Researcher: The target is a RelE/StbE family mRNA interferase toxin from a type II toxin-antitoxin system of Labrys.

Target sequence: MQVRWTTPALSDIEHIHAWHKPHSEHDAAKLVSRLRERAESLAALPKQGRPGRVAGTRELTVSGTSYLILYRLRGDYVDLLRVLHTRQQWPLKS

Starting nanobody, numbered sequentially along the chain: QVQLQESGGGLVQPGGSLRLSCAASGTSKKIRIMGWYRQAPGKERELVASIGKFIMSMYAESVEGRFTISRDNVKNTLYLQMNSLKPEDTAMYYCRDFRKESWGQGTQVTVSS

Structure prediction before any mutation:
């Protein structure tokens, strides 16, 4: 399957990097690299995440981090929807 | 170019509340990744809250549950609602667009009995 990054998911990655950078730019870069690598692994193993809190979505916890990847399977595509902290409320309150 | 102006600071007693504002001015209305920093005398600036382009928030552990970051896109204004204030929250507070390297004047928050 082919992985597609939505604009919100890319923005979540950018935000995560910005949040961690003041502590350690090196560790922020490593974290982002690991999140991207795990997200891209869904091309080969699209069902490795669990059924998500929102119907029609799936969630992949990234081991050794506090983050998960929210995604959806659509035809031959894996659509990456968000990258969330495991303690963040989802779906968001309006 | 966007300019940021902090306001809403003041003197409050422990347990009090304040709402900081960060007005954005200039030619751009782009939704940005924004944050609030604070700096106490003799200490380094610390990031206490941030909000992403798609309304996700992150908080430092020291303020989680007490502070709420929000944004009003109509007014082009970032807010920090600070509740249950403690003397340890005394600092100069700055808002920042994470892509910018400059800092504004800040707004002073003083929590004392």
């Amino acid at each position: 399957m082919q992985v597609r990054w939505t604009t919100p998911a890319l923005s979540d990655i950018e935000h995560i990097h910005a949040w961690h950078k003041p502590h350690s730019e090196h560790d922020a870069a490593k974290l982002v690299s690991r999140l991207r690598e795990r997200a891209e692994s869904l091309a080969a193993l699209p069902k490795q995440g669990r059924p998500g809190r929102v119907a029609g979505t799936r969630e992949l916890t990234v081991s050794g981090t506090s983050y998960l990847i929210l995604y959806r399977l659509r035809g031959d595509y894996v659509d990456l929807l968000r990258v969330l902290h495991t303690r963040q409320q989802w779906p968001l309150k309006s | 170019q966007v300019q940021l102006q902090e306001s809403g600071g003041g003197l409050v007693q422990p347990g009090g509340s304040l709402r900081l504002s960060c007005a954005a001015s200039g030619t751009s209305k782009k939704i940005r990744i924004m944050g609030w920093y604070r700096q106490a005398p003799g200490k380094e600036r610390e990031l206490v809250a941030s909000i992403g382009k798609f309304i996700m928030s992150m908080y430092a552990e020291s303020v989680e549950g007490r502070f709420t970051i929000s944004r009003d896109n109509v007014k082009n204004t970032l807010y920090l609602q600070m509740n249950s204030l403690k003397p340890e929250d005394t600092a100069m507070y700055y808002c920042r667009d994470f892509r910018k390297e400059s800092w504004g004047q800040g707004t002073q928050v003083t929590v004392s009995s």

Modeller: All the structures and effects on binding here come from computation rather than laboratory measurement.

Researcher: In the first trial, does S57T in the binder's CDR2 leave the target bound more firmly than the starting baseline does?

Modeller: No, the predicted hold is about as firm, so the baseline stays. The binder's Ser57 makes a backbone hydrogen bond to Gln88 in a target loop, whereas Thr57 only grazes that residue. Why losing the bond costs so little is unclear.

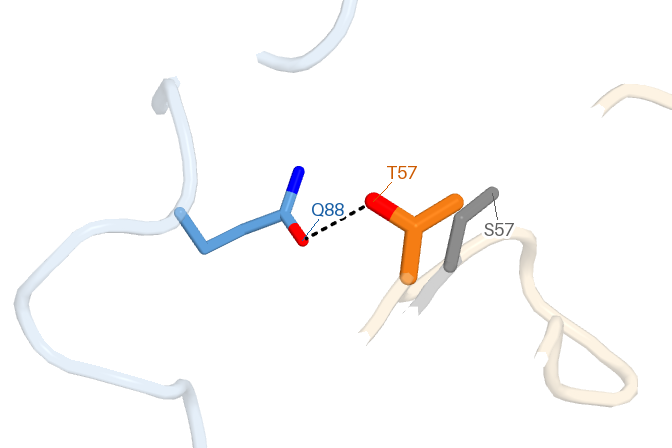
S57T beside the target's Gln88, with the old side chain gray, the new one orange and target residues blue. Each close-up shows one of several predicted models, with close polar atoms joined by dashes; the description keeps to bonds found in a majority of the models.

Researcher: Does M56Y, also in CDR2, undermine what the baseline does well?

Modeller: Yes, it is predicted to undermine binding. The binder's Met56 lies against the target's Arg82, Leu84, Gln88 and Leu92. Tyrosine keeps Leu84 and Gln88 and hydrogen-bonds to the target's His15 and His85 backbone, but leaves Arg82 and Leu92. A flexible chain may fit this surface better than a rigid ring.

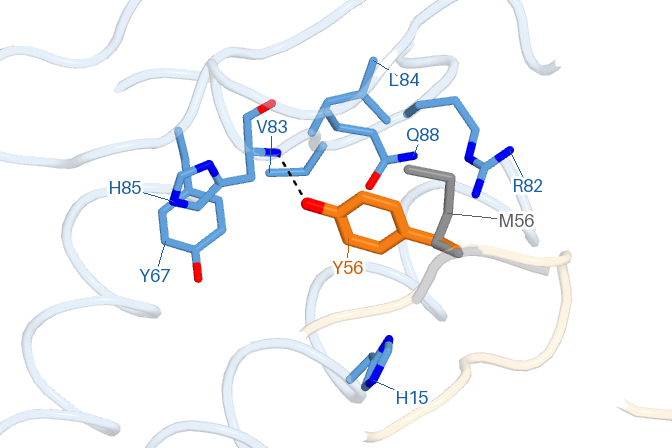
M56Y among target residues including Arg82, Leu84, His85 and Gln88.

Researcher: If we make F54L in CDR2 and F98Y in CDR3, do we lose affinity?

Modeller: Yes, predicted affinity falls. The binder's Phe54 covers the target's helical Thr7, Pro8 and Ser11, and its backbone bonds to the target's Arg82. Leucine retains only Pro8 and Ser11. The binder's Tyr98 stays on the target's Ala18 and adds a hydrogen bond to His17. Elsewhere, the binder's Lys53 leaves Ser11 and its Ser57 loses the Gln88 bond. Neither replacement can be blamed alone.

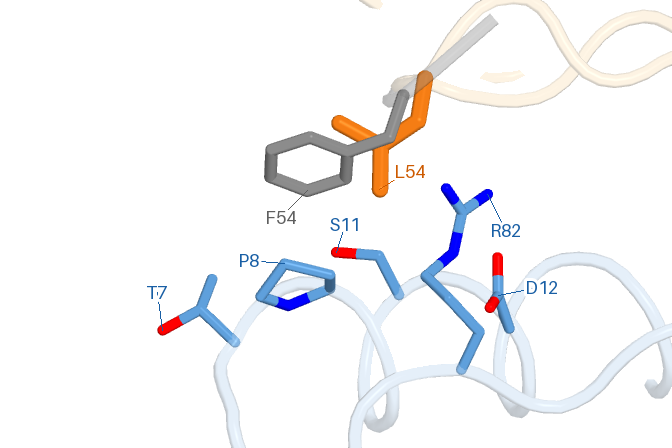
F54L with the target's Thr7, Pro8, Ser11, Asp12 and Arg82.

Researcher: Does the CDR2 variant G52Q lose or gain affinity relative to the baseline?

Modeller: It loses a great deal of predicted affinity. The binder's Gly52 just brushes the target's His15. Glutamine reaches the target's Ser11 and His15 and hydrogen-bonds to Asp12, but the binder's Lys53 loses both Ser11 and its salt bridge to the target's Glu14, which pairs with the binder's Arg32 instead. A side chain here probably pushes the loop out of position.

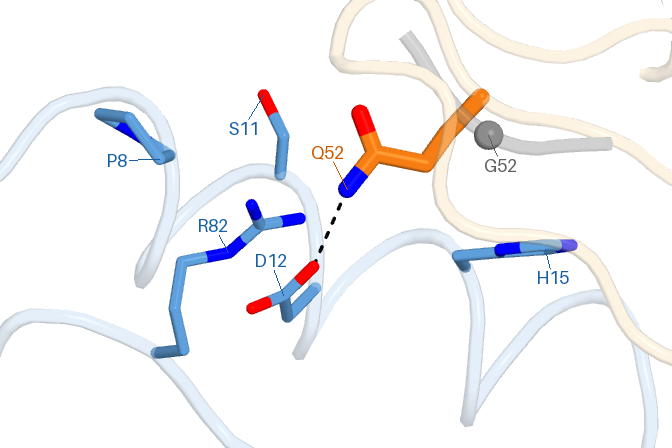
G52Q facing the target's Ser11, Asp12 and His15.

Researcher: Does F54L with F98S make this a weaker binder?

Modeller: Yes, much weaker in the prediction. The binder's Leu54 keeps only the target's Pro8, and Ser98 hardly reaches the target's Ala18, which phenylalanine covered. The binder's Met56 also leaves the target's Leu84. This pair differs from F54L with F98Y only at position 98 and fares worse, suggesting that serine is too small there.

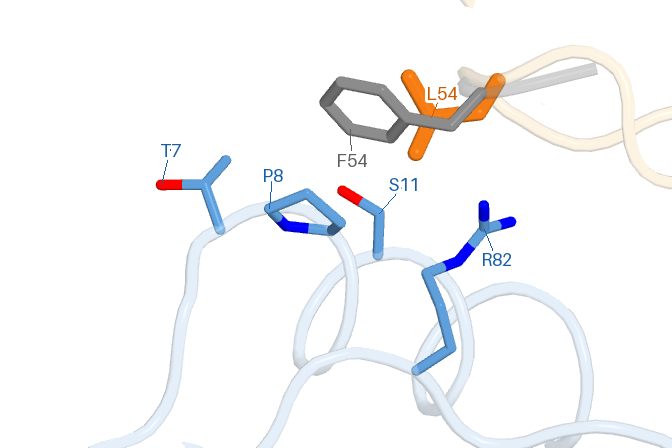
F54L near the target's Thr7, Pro8, Ser11 and Arg82.

Researcher: How would you rate F54Y with F98L as a modification to binding?

Modeller: Beneficial, according to the prediction, and the pair becomes the baseline. The binder's Tyr54 drops the target's Thr7 but keeps Pro8, Ser11 and the backbone bond to Arg82. Leu98 provides nonpolar cover for the target's Ala18, as phenylalanine did. The binder's Met56 trades the target's Leu92 for Asp12 and His15. Closer seating against the helix may explain the gain, though the credit belongs to the pair.

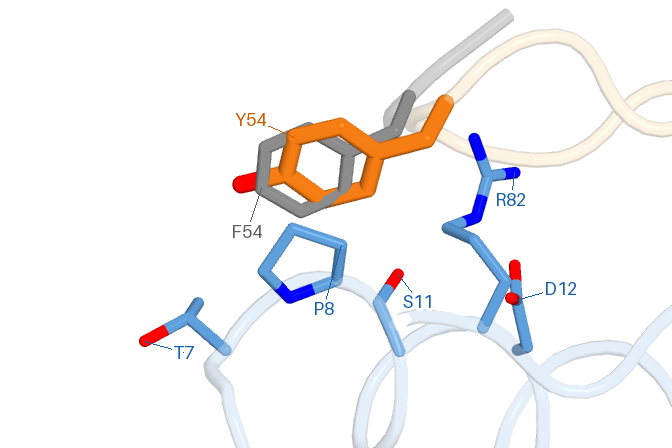
F54Y with the target's Thr7, Pro8, Ser11 and Arg82.

Researcher: On this baseline, does S57T leave the target bound more firmly?

Modeller: Yes, more firmly by prediction, and it is carried forward. The binder's Thr57 preserves serine's backbone hydrogen bond to the target's Gln88 and adds a side-chain bond to it. The same replacement made little difference earlier, so its value seems to depend on how the surrounding loop sits.

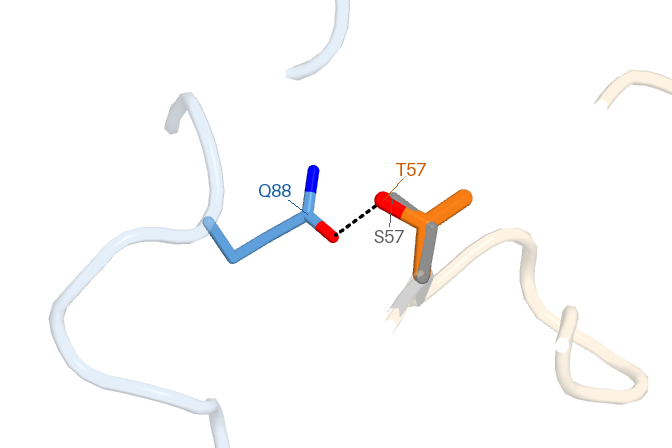
S57T next to the target's Gln88.

Researcher: Does I33V in CDR1, together with K53S in CDR2, undermine the baseline?

Modeller: Yes, predicted binding suffers badly. The binder's Val33 still meets the target's Glu14 and His15, as isoleucine did. Ser53, short and uncharged, cannot reproduce lysine's salt bridge to Glu14, although the binder's Arg32 forms one. The binder's Met56 and Met58 both leave the target's His85. The missing lysine is a plausible cause, but this trial does not isolate it.

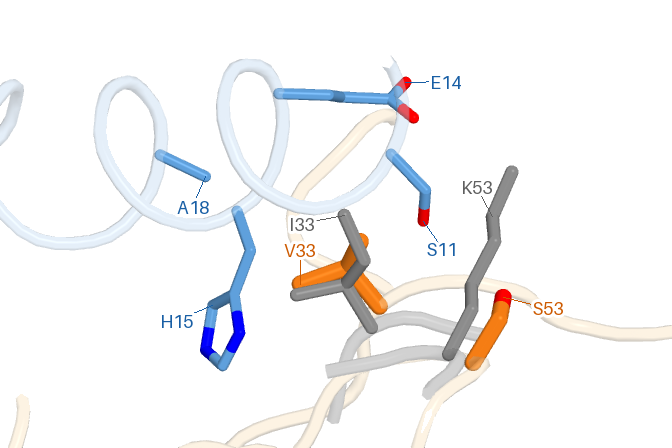
I33V and K53S with the target's Ser11, Glu14, His15 and Ala18.

Researcher: If we make S50N in CDR2 along with L98S, do we lose affinity?

Modeller: Yes, computed affinity falls sharply. The binder's Ser50 nestles against the target's His15 and Trp19 and hydrogen-bonds to His15. Asparagine keeps the packing without the bond, while Ser98 gives up most of leucine's contact with the target's Ala18. The binder also loses Gly52's backbone bond to His15 and Lys53's bridge to the target's Glu14. Either replacement could contribute.

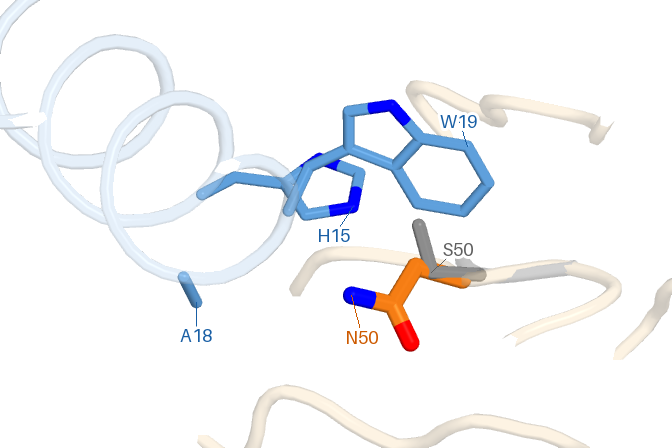
S50N beside the target's His15, Ala18 and Trp19.

Researcher: Does M56Y lose or gain affinity relative to the current baseline?

Modeller: It is predicted to lose affinity. The binder's Met56 now spans the target's helix, at Asp12, His15 and Ile16, and reaches Leu84, His85 and Gln88. Tyrosine keeps Leu84 and Gln88 and bonds to the His85 backbone, but lets go of the helix. The backbone bonds from the binder's Tyr54 and Thr57 also disappear, so the ring probably displaces its neighbours.

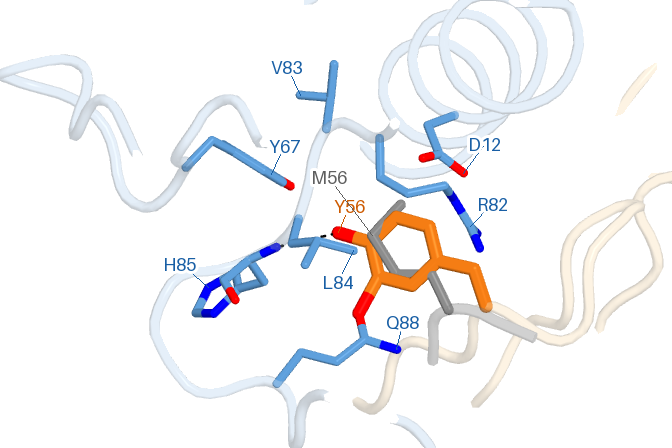
M56Y with target residues including Asp12, Leu84, His85 and Gln88.

Researcher: Does M56Y combined with R99F in CDR3 make a weaker binder?

Modeller: Yes, a far weaker one is expected. The binder's Tyr56 lacks methionine's contacts with the target's His15 and Ile16. Phe99 rests on the target's Glu14 and Ala18 but cannot form Arg99's salt bridge to Glu14. Since M56Y alone costs less, R99F appears to add harm, plausibly by removing the positive charge.

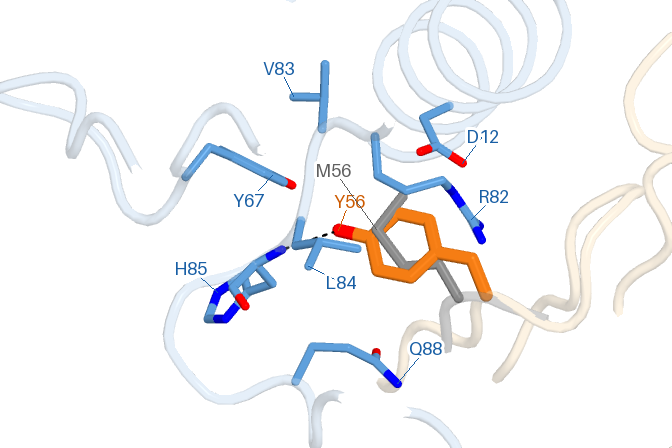
M56Y near the target's Asp12, Tyr67, Leu84, His85 and Gln88.

Researcher: How do you rate G52L with Y54F?

Modeller: Very harmful, going by the prediction. The binder's Leu52 presses against the target's Ser11 and His15 but lacks glycine's backbone bond to His15. Phe54 has no stable hold on the target, where tyrosine held Pro8, Ser11 and Arg82. The target's Glu14 again switches from the binder's Lys53 to Arg32. That echo of G52Q suggests crowding at position 52.

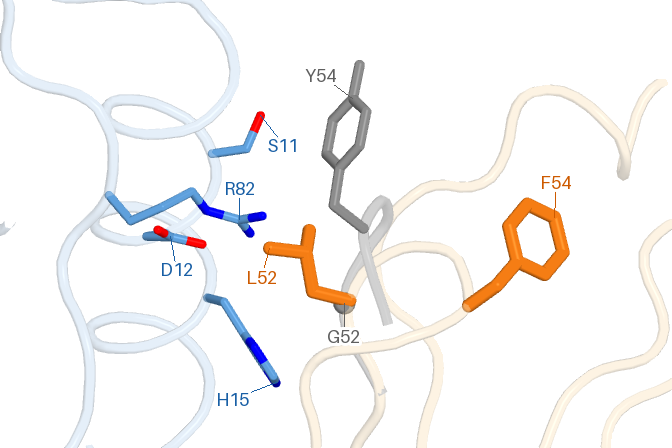
G52L and Y54F with the target's Ser11, Asp12, His15 and Arg82, the old binder laid onto the new pose.

Researcher: Does I33Y leave the target bound more firmly than the baseline does?

Modeller: No, far less firmly in the model. The binder's Tyr33 keeps isoleucine's contacts with the target's Glu14 and His15 and adds a hydrogen bond to Glu14. However, the binder's Lys53 loses its bridge to Glu14, and Met56 leaves the target's His85 and Gln88. The larger ring may disturb the seating of CDR2.

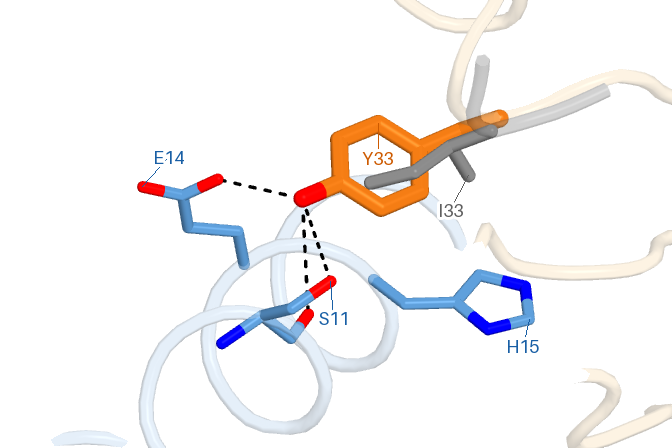
I33Y against the target's Ser11, Glu14 and His15.

Researcher: Does I55G in CDR2 undermine what the baseline does well?

Modeller: No, it builds on it, with better predicted binding, and joins the baseline. The binder's Ile55 only skims the target's Gln88 and Leu92, and glycine skims those and Arg82. The binder's Met56 actually loses Gln88, so the contacts don't explain the gain. Glycine might let the loop bend with less strain.

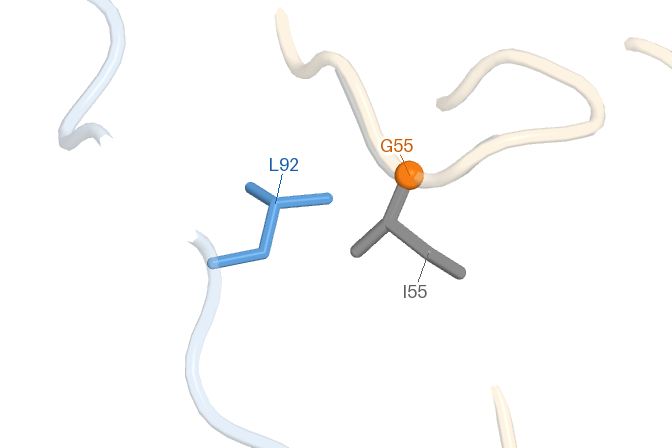
I55G near the target's Leu92.

Researcher: If we make Y59F in CDR2, do we lose affinity?

Modeller: No, predicted affinity is about the same, and the baseline keeps tyrosine. Either ring at binder position 59 makes only glancing contact with the target's Trp19, so the hydroxyl appears to contribute little.

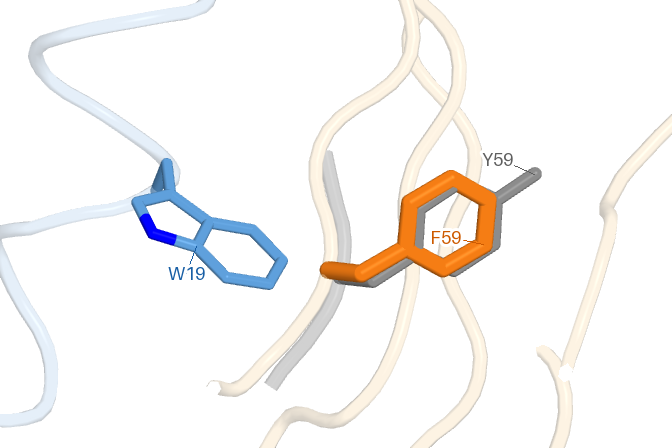
Y59F beside the target's Trp19.

Researcher: Does the S50R variant lose or gain affinity?

Modeller: It loses heavily in predicted affinity. The model cannot place this variant reliably, so there are no new contacts to interpret. The binder's Ser50 fits against the target's His15 and Trp19, where a long, charged arginine probably has no room.

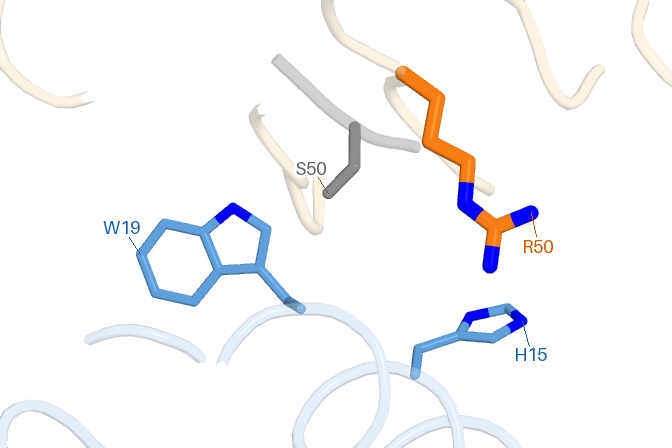
S50R with the target's His15 and Trp19.

Researcher: Does Y54F with Y59F make this a weaker binder?

Modeller: No, computed binding is essentially unchanged, and the baseline stands. The binder's Phe54 matches tyrosine here, covering the target's Thr7, Pro8 and Ser11 and bonding through its backbone to Arg82. Phe59 remains marginal, and the binder's Met56 swaps the target's His85 for Gln88. Since Y59F alone changes little, the hydroxyl at position 54 also seems dispensable.

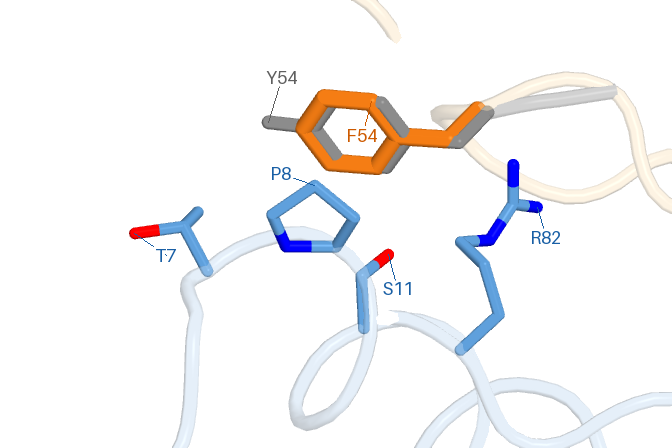
Y54F with the target's Thr7, Pro8, Ser11 and Arg82.

Researcher: How would you rate S50D?

Modeller: It is predicted to be very harmful. The binder's Asp50 keeps serine's hydrogen bond to the target's His15 and its contacts with His15 and Trp19. Yet the binder's Gly52 loses its His15 bond, and its Ile33 and Lys53 lose their hold on the target's Glu14. Extra bulk and a negative charge in this tight spot may unsettle the neighbours.

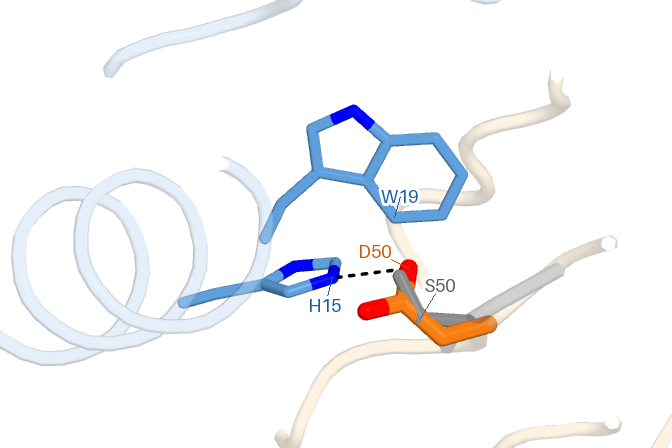
S50D against the target's His15 and Trp19.

Researcher: Does S50Y with Y54H leave the target bound more firmly?

Modeller: No, the predicted hold is far weaker, and the variant's placement is too uncertain to read contacts from. In the baseline, the binder's Ser50 meets the target's His15 and Trp19, and Tyr54 covers the target's Thr7, Pro8 and Ser11. Crowding by Tyr50 would fit the other trials at that position, but histidine's share is unknown.

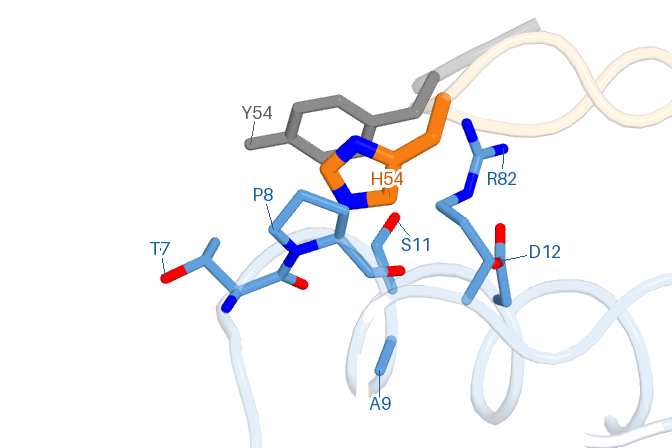
Y54H near the target's Thr7, Pro8, Ser11 and Arg82, the variant laid onto the earlier design's pose.

Researcher: Which design comes out best overall?

Modeller: The one carrying F54Y, I55G, S57T and F98L. It is predicted to bind far better than the start, and its interface is modelled with confidence.

Final sequence: QVQLQESGGGLVQPGGSLRLSCAASGTSKKIRIMGWYRQAPGKERELVASIGKYGMTMYAESVEGRFTISRDNVKNTLYLQMNSLKPEDTAMYYCRDLRKESWGQGTQVTVSS

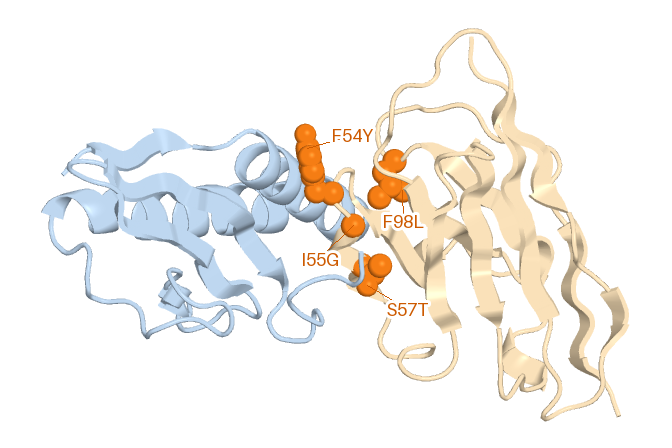
The whole final complex, with the target pale blue, the binder pale orange and side chains that differ from the start as orange spheres.

Researcher: What does this target want from a binder?

Modeller: The predictions favor a close fit along the target's helical face from Thr7 to Trp19, mostly supplied by CDR2. Around the target's His15, they favor a small serine at binder position 50, glycine at 52 and a compact nonpolar residue such as isoleucine at 33. The target's Glu14 pairs with the binder's positive Lys53 and Arg99, while its Pro8 and Ser11 suit tyrosine or phenylalanine at 54. Leucine at 98 covers the target's Ala18.

The binder's flexible Met56 and Met58 link that helix to the target's strands, around Tyr67, Leu84 and His85. In this setting, glycine is favored at 55, and threonine at 57 beside the target's Gln88. The binder's framework Leu47 and Glu64 meet the target's Trp19 and Arg87, though neither is varied.

The predictions argue against enlarging binder positions 50 and 52 or placing tyrosine at 33 or 56. Variants that put serine at 98 or remove the charge at 53 or 99 also fare poorly, though always with another replacement present. A new hydrogen bond is rarely favored when it comes at the expense of neighbouring contacts.